# Designing a minibinder against dihydrofolate reductase

Our target is dihydrofolate reductase from bacterium BMS3Abin04.

Target sequence: MKKIIIAAISENNIIGKNGILPWKSKEEMTVFKQLTTNNPVIMGRKTYDSLKRVLKGRTNLILSHSVNERNEKKEVKFFNSFSSVYKFCEKENYEKVFIIGGGEVFKEEINNVDEMFISIMKGDFEGDVFFPEINENIWHINMVVYYSDFILYKYIRNSN

Starting binder: MLTLFSRIIRAIVRELRRIAEEFHKFGLFLGIRIDRTPGDDGDYKMRIEVELLTHEEALKFLNDDDDDDDDDDDDRAQ

Predicted complex (target, then binder):
């Protein structure tokens, strides 16, 4: 199973302000949806709460320490660890799983995933949540696509 | 060597930004593929390909994109 971070970050490395995305881009939301549709998505509880809705066409997997699984919906499941959520994904025979945030989730998993899709949003934004440093001894740019509102970078792990 | 290659790639990406913006006027998106192959002695060999892509082609480009030739549809002739 391939583990993939997908994130939109500003040119100054911001991923959020007060639990809210500081930008609006239909283009980025469309590409995000198209890349993640029909795959499970993993997110922290704070990110789930800020979305105010379930991401349709995707199995939403929520990391939280204090959630009772008996309240789960078909498309929304709660887990208390990455080990348990990955074990669930392997049991379901998913080929890919996307990690979509927030900042603590990215920090914990950035050196454990296989690939990263990083969208760099054009413009200056204020914010208080930052994406973790991308270690170039581990990661290198494999692909770049120049969209109108953002530039998408695909990172893959170095061979050694 | 990795620092040098990283700096070169970042410079190329930066320099192509303005060119990419001109193609957006025609509904086209510039794509770059960077393939790194380790050499026998720990060196890297790199290949850089530049493509002009429609929106649909850009998605396939990002997904390692062999899905266009999948024609195993379920139409059965009686």
């Amino acid at each position: 199973m391939k583990k993939i971070i997908i994130a939109a970050i500003s040119e100054n490395n911001i991923i959020g302000k007060n639990g809210i995305l500081p930008w609006k881009s239909k283009e980025e939301m469309t590409v995000f949806k198209q890349l993640t549709t029909n795959n499970p998505v993993i997110m922290g509880r704070k990110t789930y709460d800020s979305l105010k809705r379930v991401l349709k066409g995707r199995t939403n997997l929520i990391l939280s320490h204090s959630v009772n699984e008996r309240n789960e919906k078909k498309e929304v499941k709660f887990f208390n660890s990455f080990s348990s959520v990955y074990k669930f994904c392997e049991k379901e025979n998913y080929e890919k799983v996307f990690i979509i945030g927030g900042g603590e989730v990215f920090k914990e998993e950035i050196n454990n995933v296989d690939e990263m899709f990083i969208s760099i949003m054009k413009g200056d934004f204020e914010g208080d949540v930052f994406f973790p440093e991308i270690n170039e001894n581990i990661w290198h740019i494999n692909m770049v696509v120049y969209y109108s509102d953002f530039i998408l970078y695909k990172y893959i792990r170095n061979s050694n | 060597m990795l620092t040098l290659f990283s700096r070169i790639i970042r410079a190329i990406v930066r320099e192509l930004r303005r060119i990419a913006e001109e193609f957006h006027k025609f509904g086209l998106f510039l794509g770059i593929r960077i393939d790194r192959t380790p050499g026998d002695d720990g060196d890297y060999k790199m290949r850089i390909e530049v493509e002009l892509l429609t929106h649909e082609e850009a998605l396939k480009f990002l997904n390692d994109d062999d899905d266009d030739d999948d024609d195993d549809d379920d139409d059965r002739a009686q």

Every structure and change in binding here is computed rather than measured.

## The first helix and its neighbouring strand

We begin with S6Y, V13L, G31I and L59S. (Mutations and positions refer to the binder, three-letter residues to the target.) In the first helix, position 6 hydrogen-bonds to Glu136, and 13 nestles against Val144, Tyr146 and Tyr153. Strand position 31 grazes the target, while 59, in the second helix, meets Gln34.

Predicted affinity falls. Position 31 gains Met143 and Val145, but the Glu136 bond goes, 13 stops packing against both tyrosines, and the binder shifts. Those losses probably outweigh the gain.

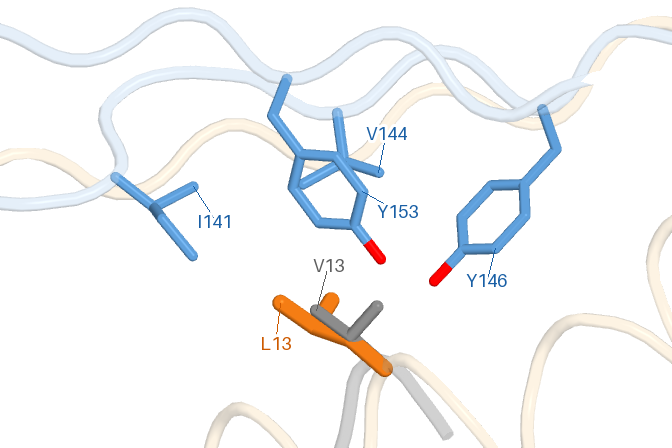
V13L near Val144, Tyr146 and Tyr153, with the old side chain gray, the new one orange and target residues blue. Here and below, any dashes link polar atoms that lie close in one sampled model; the text counts only contacts that most of the models share.

Back on the starting parent, take V13Y, R17K and F61R. Position 13 sits against Tyr146, 17 forms a salt bridge with Glu11, and 61 covers Met143 and Val145. This variant ranks worse. The new tyrosine reaches Ile141 but gives up packing on Tyr146, and 61 loses Val145. The shorter lysine misses Glu11, which may add to the cost.

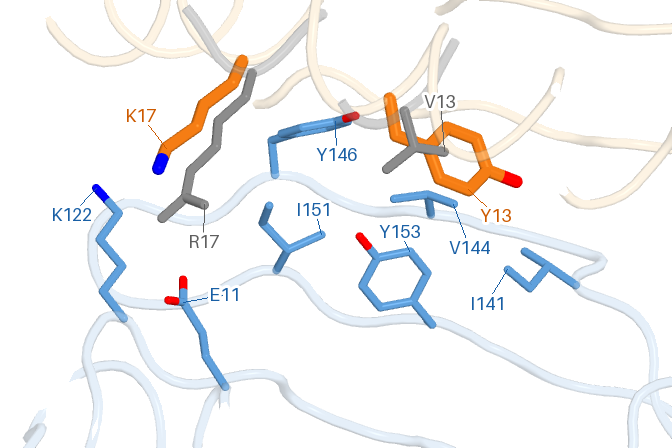
V13Y and R17K with Glu11, Lys122, Tyr146 and Tyr153.

Next come I9M, V13A, F29R and I32T. Position 9 touches Ile141, 29 touches Tyr147, and 13 and 32 share Val144 and Tyr146. Predicted affinity falls sharply. The arginine finds Glu27, but hydrophobic packing fades at 9, 13 and 32, apparently more than a salt bridge can repay.

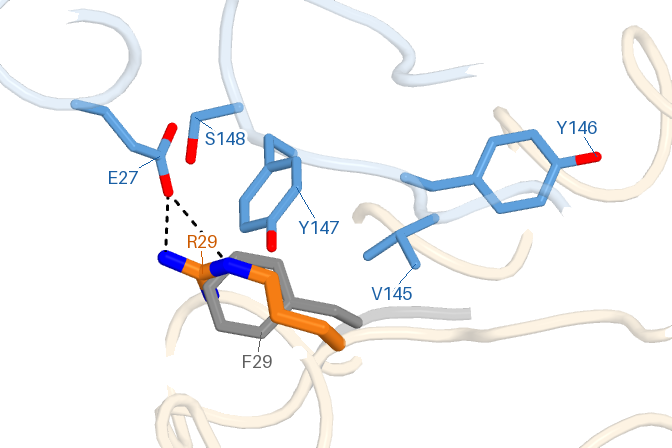
F29R with Glu27 and Tyr147.

What about A20I, R36H, Y44N and F61Y? Position 20 rests on Tyr146, 36 on His140, and 61 on Met143 and Val145, while 44 brushes Ser159. The variant ranks far worse. Position 20 still meets Tyr146, but contacts thin at 36, 61 and along the first helix. Perhaps isoleucine is too bulky to let that helix settle.

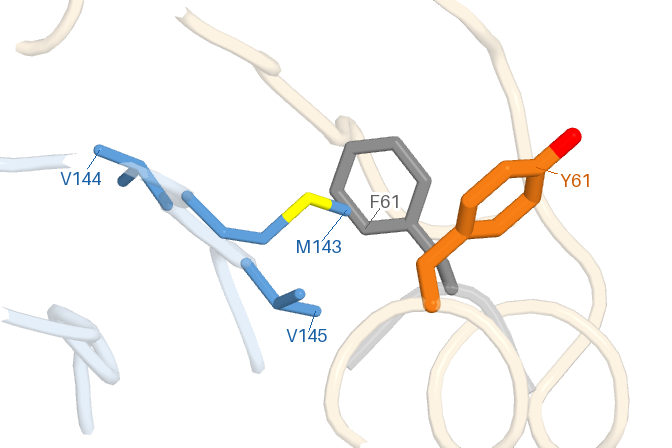
F61Y beside Met143 and Val145.

## Both helices and the target's sheet

Now consider L16I, L59M and D64W. Position 16 skims Tyr146, 59 meets Gln34, and loop position 64 lies near Met143 and Lys154. Predicted affinity is lower. Position 16 closes on Tyr146 and 59 adds Leu35, but the binder's strand loses packing and 6 loses its Glu136 bond, possibly explaining the decline.

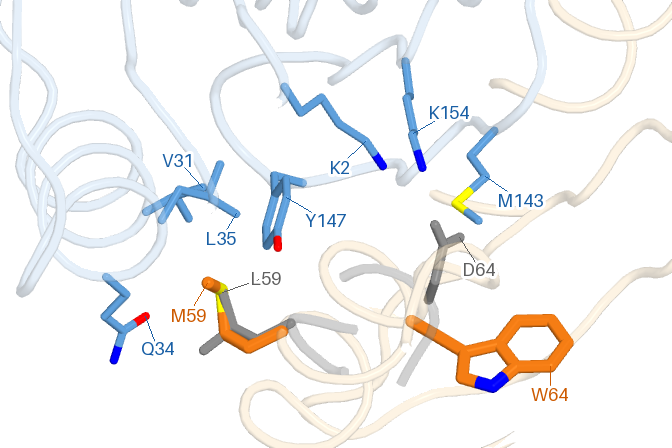
L59M and D64W with Gln34, Leu35, Met143 and Lys154.

The next variant combines H24L, G31V, I32L and F61R. Position 24 hydrogen-bonds to the Tyr146 backbone, 31 makes little contact, 32 lies against Val144 and Tyr146, and 61 covers Met143 and Val145.

Predicted affinity rises, and this becomes the parent. Leucine at 24 lies against Tyr147 and Ser148, while 32 keeps its packing and backbone pairing. Valine at 31 covers Met143 and Val145, even as 61 releases the latter. Valine suits a strand better than glycine and plausibly helps, though we cannot separate the four mutations.

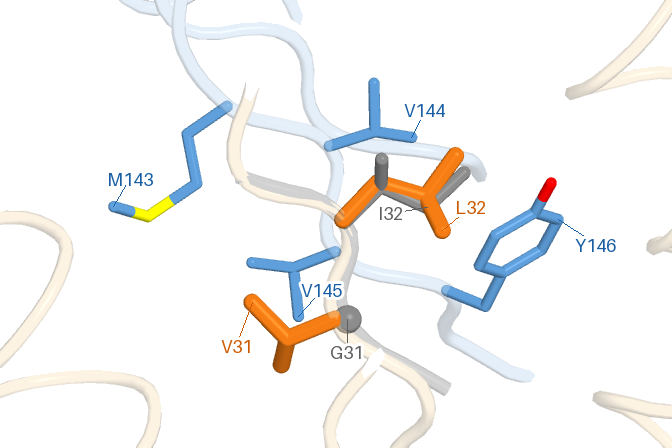
I32L and G31V along Met143, Val144, Val145 and Tyr146.

On this parent we try R10A, I12V and L59V. Position 10 bonds with Glu136 and Tyr155, 12 grazes Tyr146, and 59 touches Gln34 and Leu35. Predicted affinity holds about level. Alanine loses those polar bonds and 59 keeps only Gln34, suggesting that the lost contacts are dispensable here.

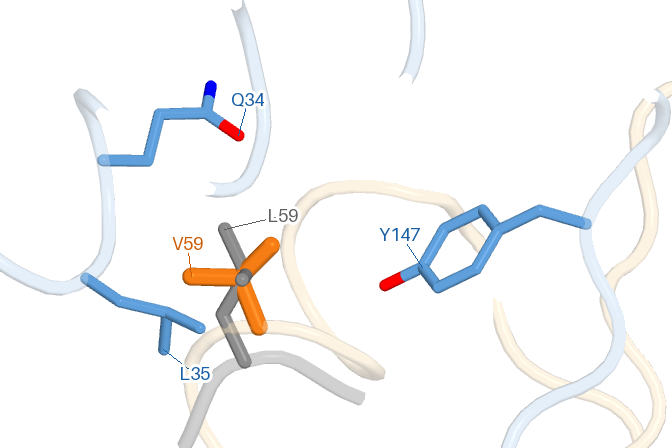
L59V near Gln34 and Leu35.

Now take L16V, A20L, L30V and I34M. The first three positions surround Tyr146, and 34 pairs with the Asn142 backbone. Predicted affinity is much lower. Yet the pairing survives, and methionine adds Ile141 and Val144. Although 10 loses its Tyr155 bond, the contacts hardly explain so large a drop; crowding at 20 is again a possibility.

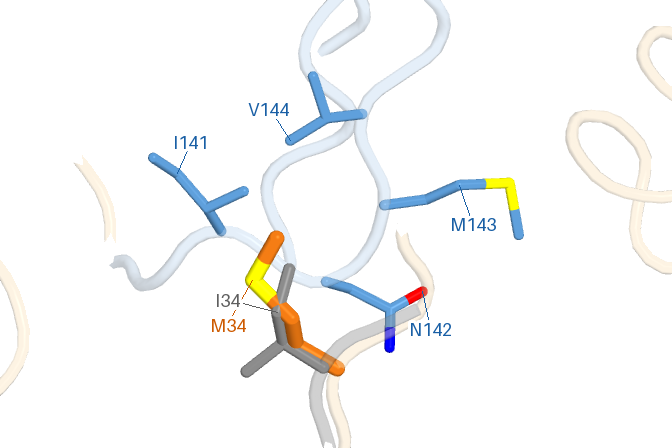
I34M with Ile141, Asn142 and Val144.

Then come T3V, L16Q, Y44F and L59I. Positions 3, 16 and 44 only brush Glu136, Tyr146 and Asn160, respectively, while 59 rests on Gln34 and Leu35. The ranking scarcely moves. Glutamine settles against Tyr146 and isoleucine preserves the contacts at 59, so these sites seem tolerant.

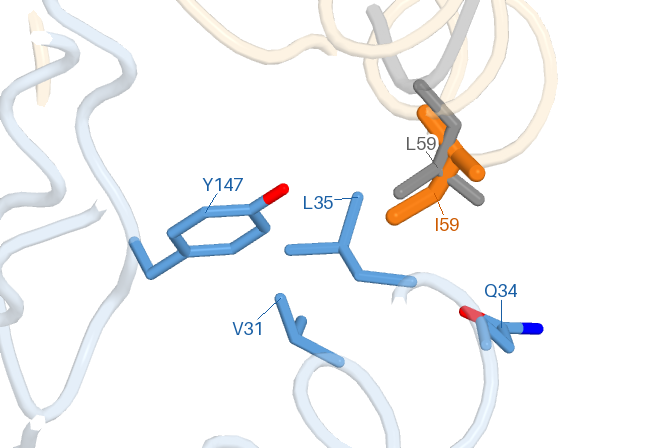
L59I beside Gln34 and Leu35.

With S6D, E21Q and V31L, we alter a hydrogen bond to Glu136, a salt bridge to Lys122, and packing on Met143 and Val145. Predicted affinity is essentially unchanged. Aspartate sits near the like-charged Glu136 and leucine keeps only Val145, but glutamine bonds to the Tyr147 backbone, perhaps compensating.

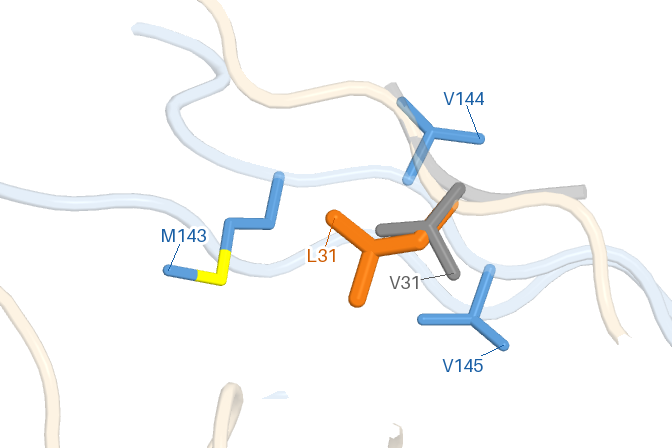
V31L with Met143 and Val145.

## The loops and the central interface

Consider L2R, F29H and N63F. Position 2 skirts the target near Glu136, 29 leans on Tyr147, and 63, just beyond the second helix, hardly reaches Leu35 and Lys96.

This variant ranks better, and all three mutations carry forward. Phenylalanine at 63 settles among Leu35, Lys96, Phe98 and Phe117, a largely hydrophobic patch suited to an aromatic ring. Histidine keeps Tyr147 and adds a hydrogen bond to the Tyr146 backbone. Either could account for the gain, while 2 remains peripheral.

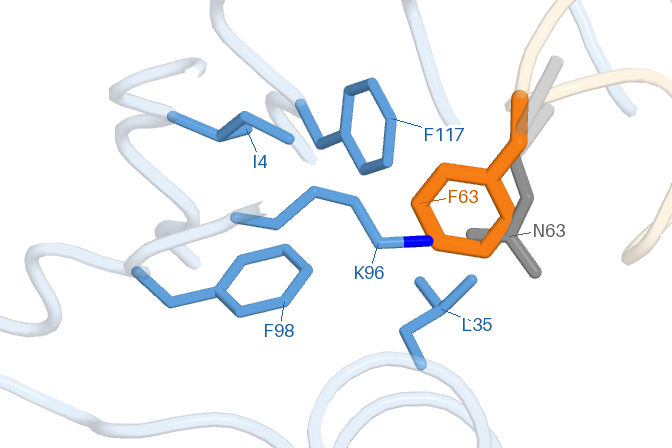
N63F among Leu35, Lys96, Phe98 and Phe117.

Next are I9A, V13Y and L59M. Position 9 touches Ile141, 13 fits among Val144, Tyr146, Ile151 and Tyr153, and 59 meets Gln34 and Leu35. Predicted affinity falls. Methionine keeps its neighbours, but alanine loses Ile141, tyrosine trades packing on Tyr146 and Ile151 for Ile141, and 62 loses packing too. A large ring seems a poor fit at 13.

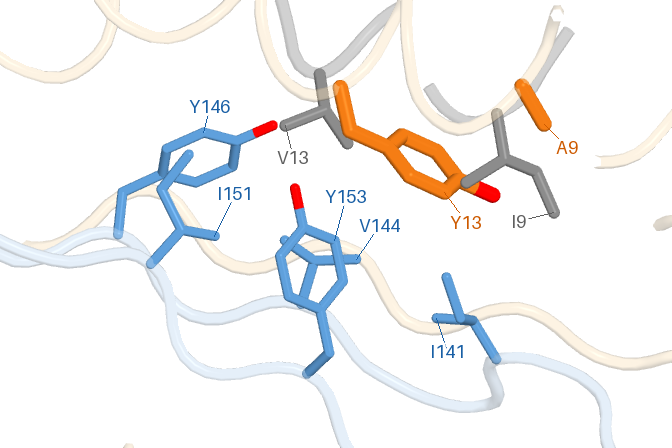
V13Y and I9A with Ile141, Tyr146 and Ile151.

What happens with I12M, V13H, R33N and H55T? Position 13 occupies that same hydrophobic site, 55 hydrogen-bonds to Gln34, and 12 and 33 make only glancing contact. The variant ranks far worse. Histidine at 13 merely grazes Ile151, and 55 lets go of Gln34. Lost packing at 13 is a likely contributor.

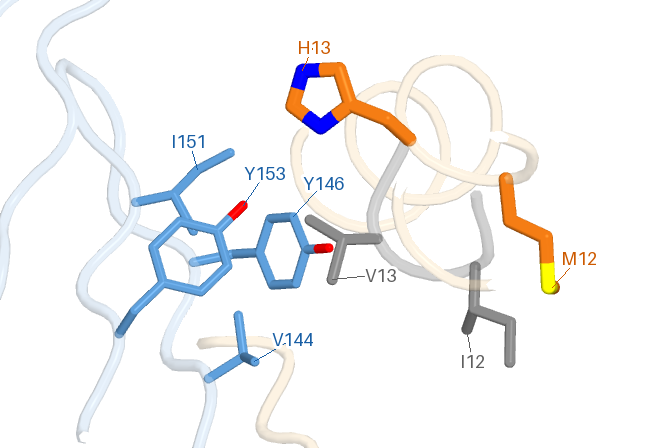
V13H and I12M near Val144, Tyr146, Ile151 and Tyr153.

We turn to I9V, L30R, R61W and D64E. Position 9 touches Ile141, 30 pairs with and packs against Tyr146, 61 meets Met143, and 64 forms salt bridges with Lys2 and Lys154. Predicted affinity falls steeply. The binder cannot be placed reliably, so we have no new contacts to read; an unwelcome charge at 30 is only a guess.

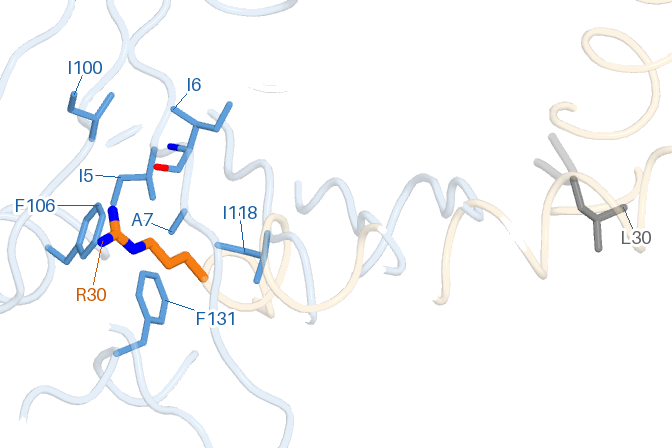
L30R, with the variant overlaid on the parent's pose, and Ile5, Ile100, Phe106 and Ile118 drawn.

Now take I34V, L59M and L62Y. Position 34 pairs with Asn142, 59 meets Gln34 and Leu35, and 62 sits in a patch including Phe117, Val145 and Leu152. The variant ranks about level with the parent. Tyrosine adds a hydrogen bond to Tyr147, but backbone pairing and most packing persist, probably why little changes.

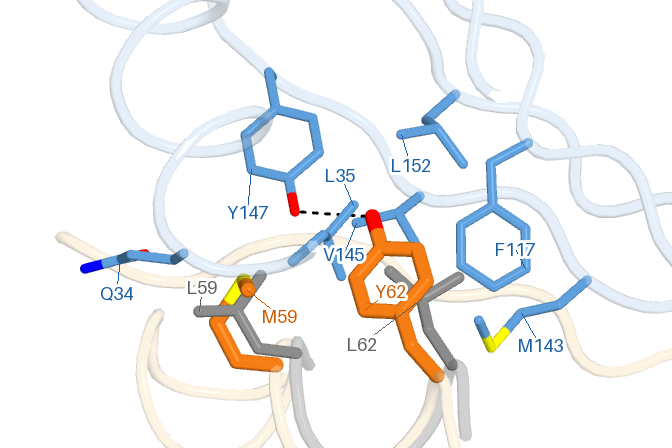
L62Y and L59M with Leu35, Phe117, Tyr147 and Leu152.

From the same parent come L16F, A20L, R36E and L59E. Positions 16 and 20 flank Tyr146, 36 touches His140, and 59 meets Gln34 and Leu35. Predicted affinity is far lower. Both enlarged side chains contact Tyr146, 59 loses Leu35, and the aspartate at 65 approaches Glu115. Crowding and charge repulsion are both plausible causes.

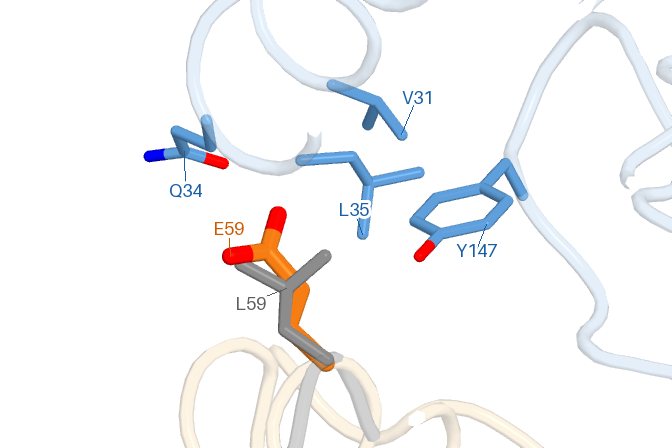
L59E near Gln34 and Leu35.

## The interface as a whole

The best-ranked design carries H24L, G31V, I32L and F61R, together with L2R, F29H and N63F. Its predicted affinity is higher than the starting binder's, and its interface is modelled with confidence.

Final binder: MRTLFSRIIRAIVRELRRIAEEFLKFGLHLVLRIDRTPGDDGDYKMRIEVELLTHEEALKRLFDDDDDDDDDDDDRAQ

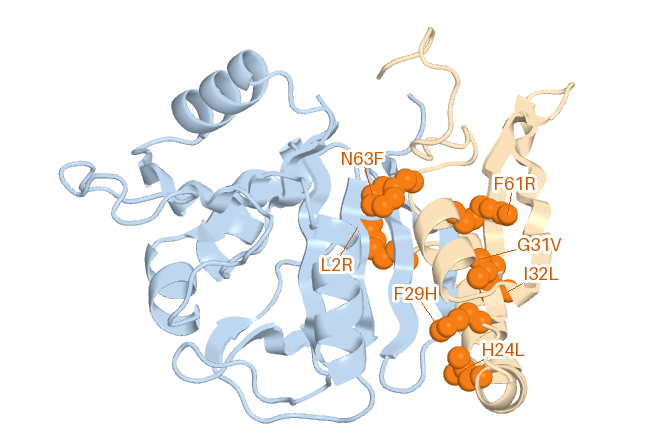
The final complex, with the target pale blue, the binder pale orange and side chains changed from the start as orange spheres.

So what does this target want? The predictions favor a strand whose positions 30, 32 and 34 pair with the backbones of Tyr146, Val144 and Asn142, with aliphatic side chains there and at 31. In the first helix they favor isoleucine at 9, valine at 13, alanine at 20 and leucine at 24. They also favor histidine at 29, leucine or tyrosine at 62, and phenylalanine at 63, reaching Phe98 and Phe117. Position 59 accepts several hydrophobic residues, and the salt bridges at 10 and 21 look optional.

Because mutations always come in groups, these preferences remain inferences. Still, every variant replacing valine at 13 ranks worse, and every one enlarging 20 ranks far worse, so those are the changes the predictions most clearly warn against.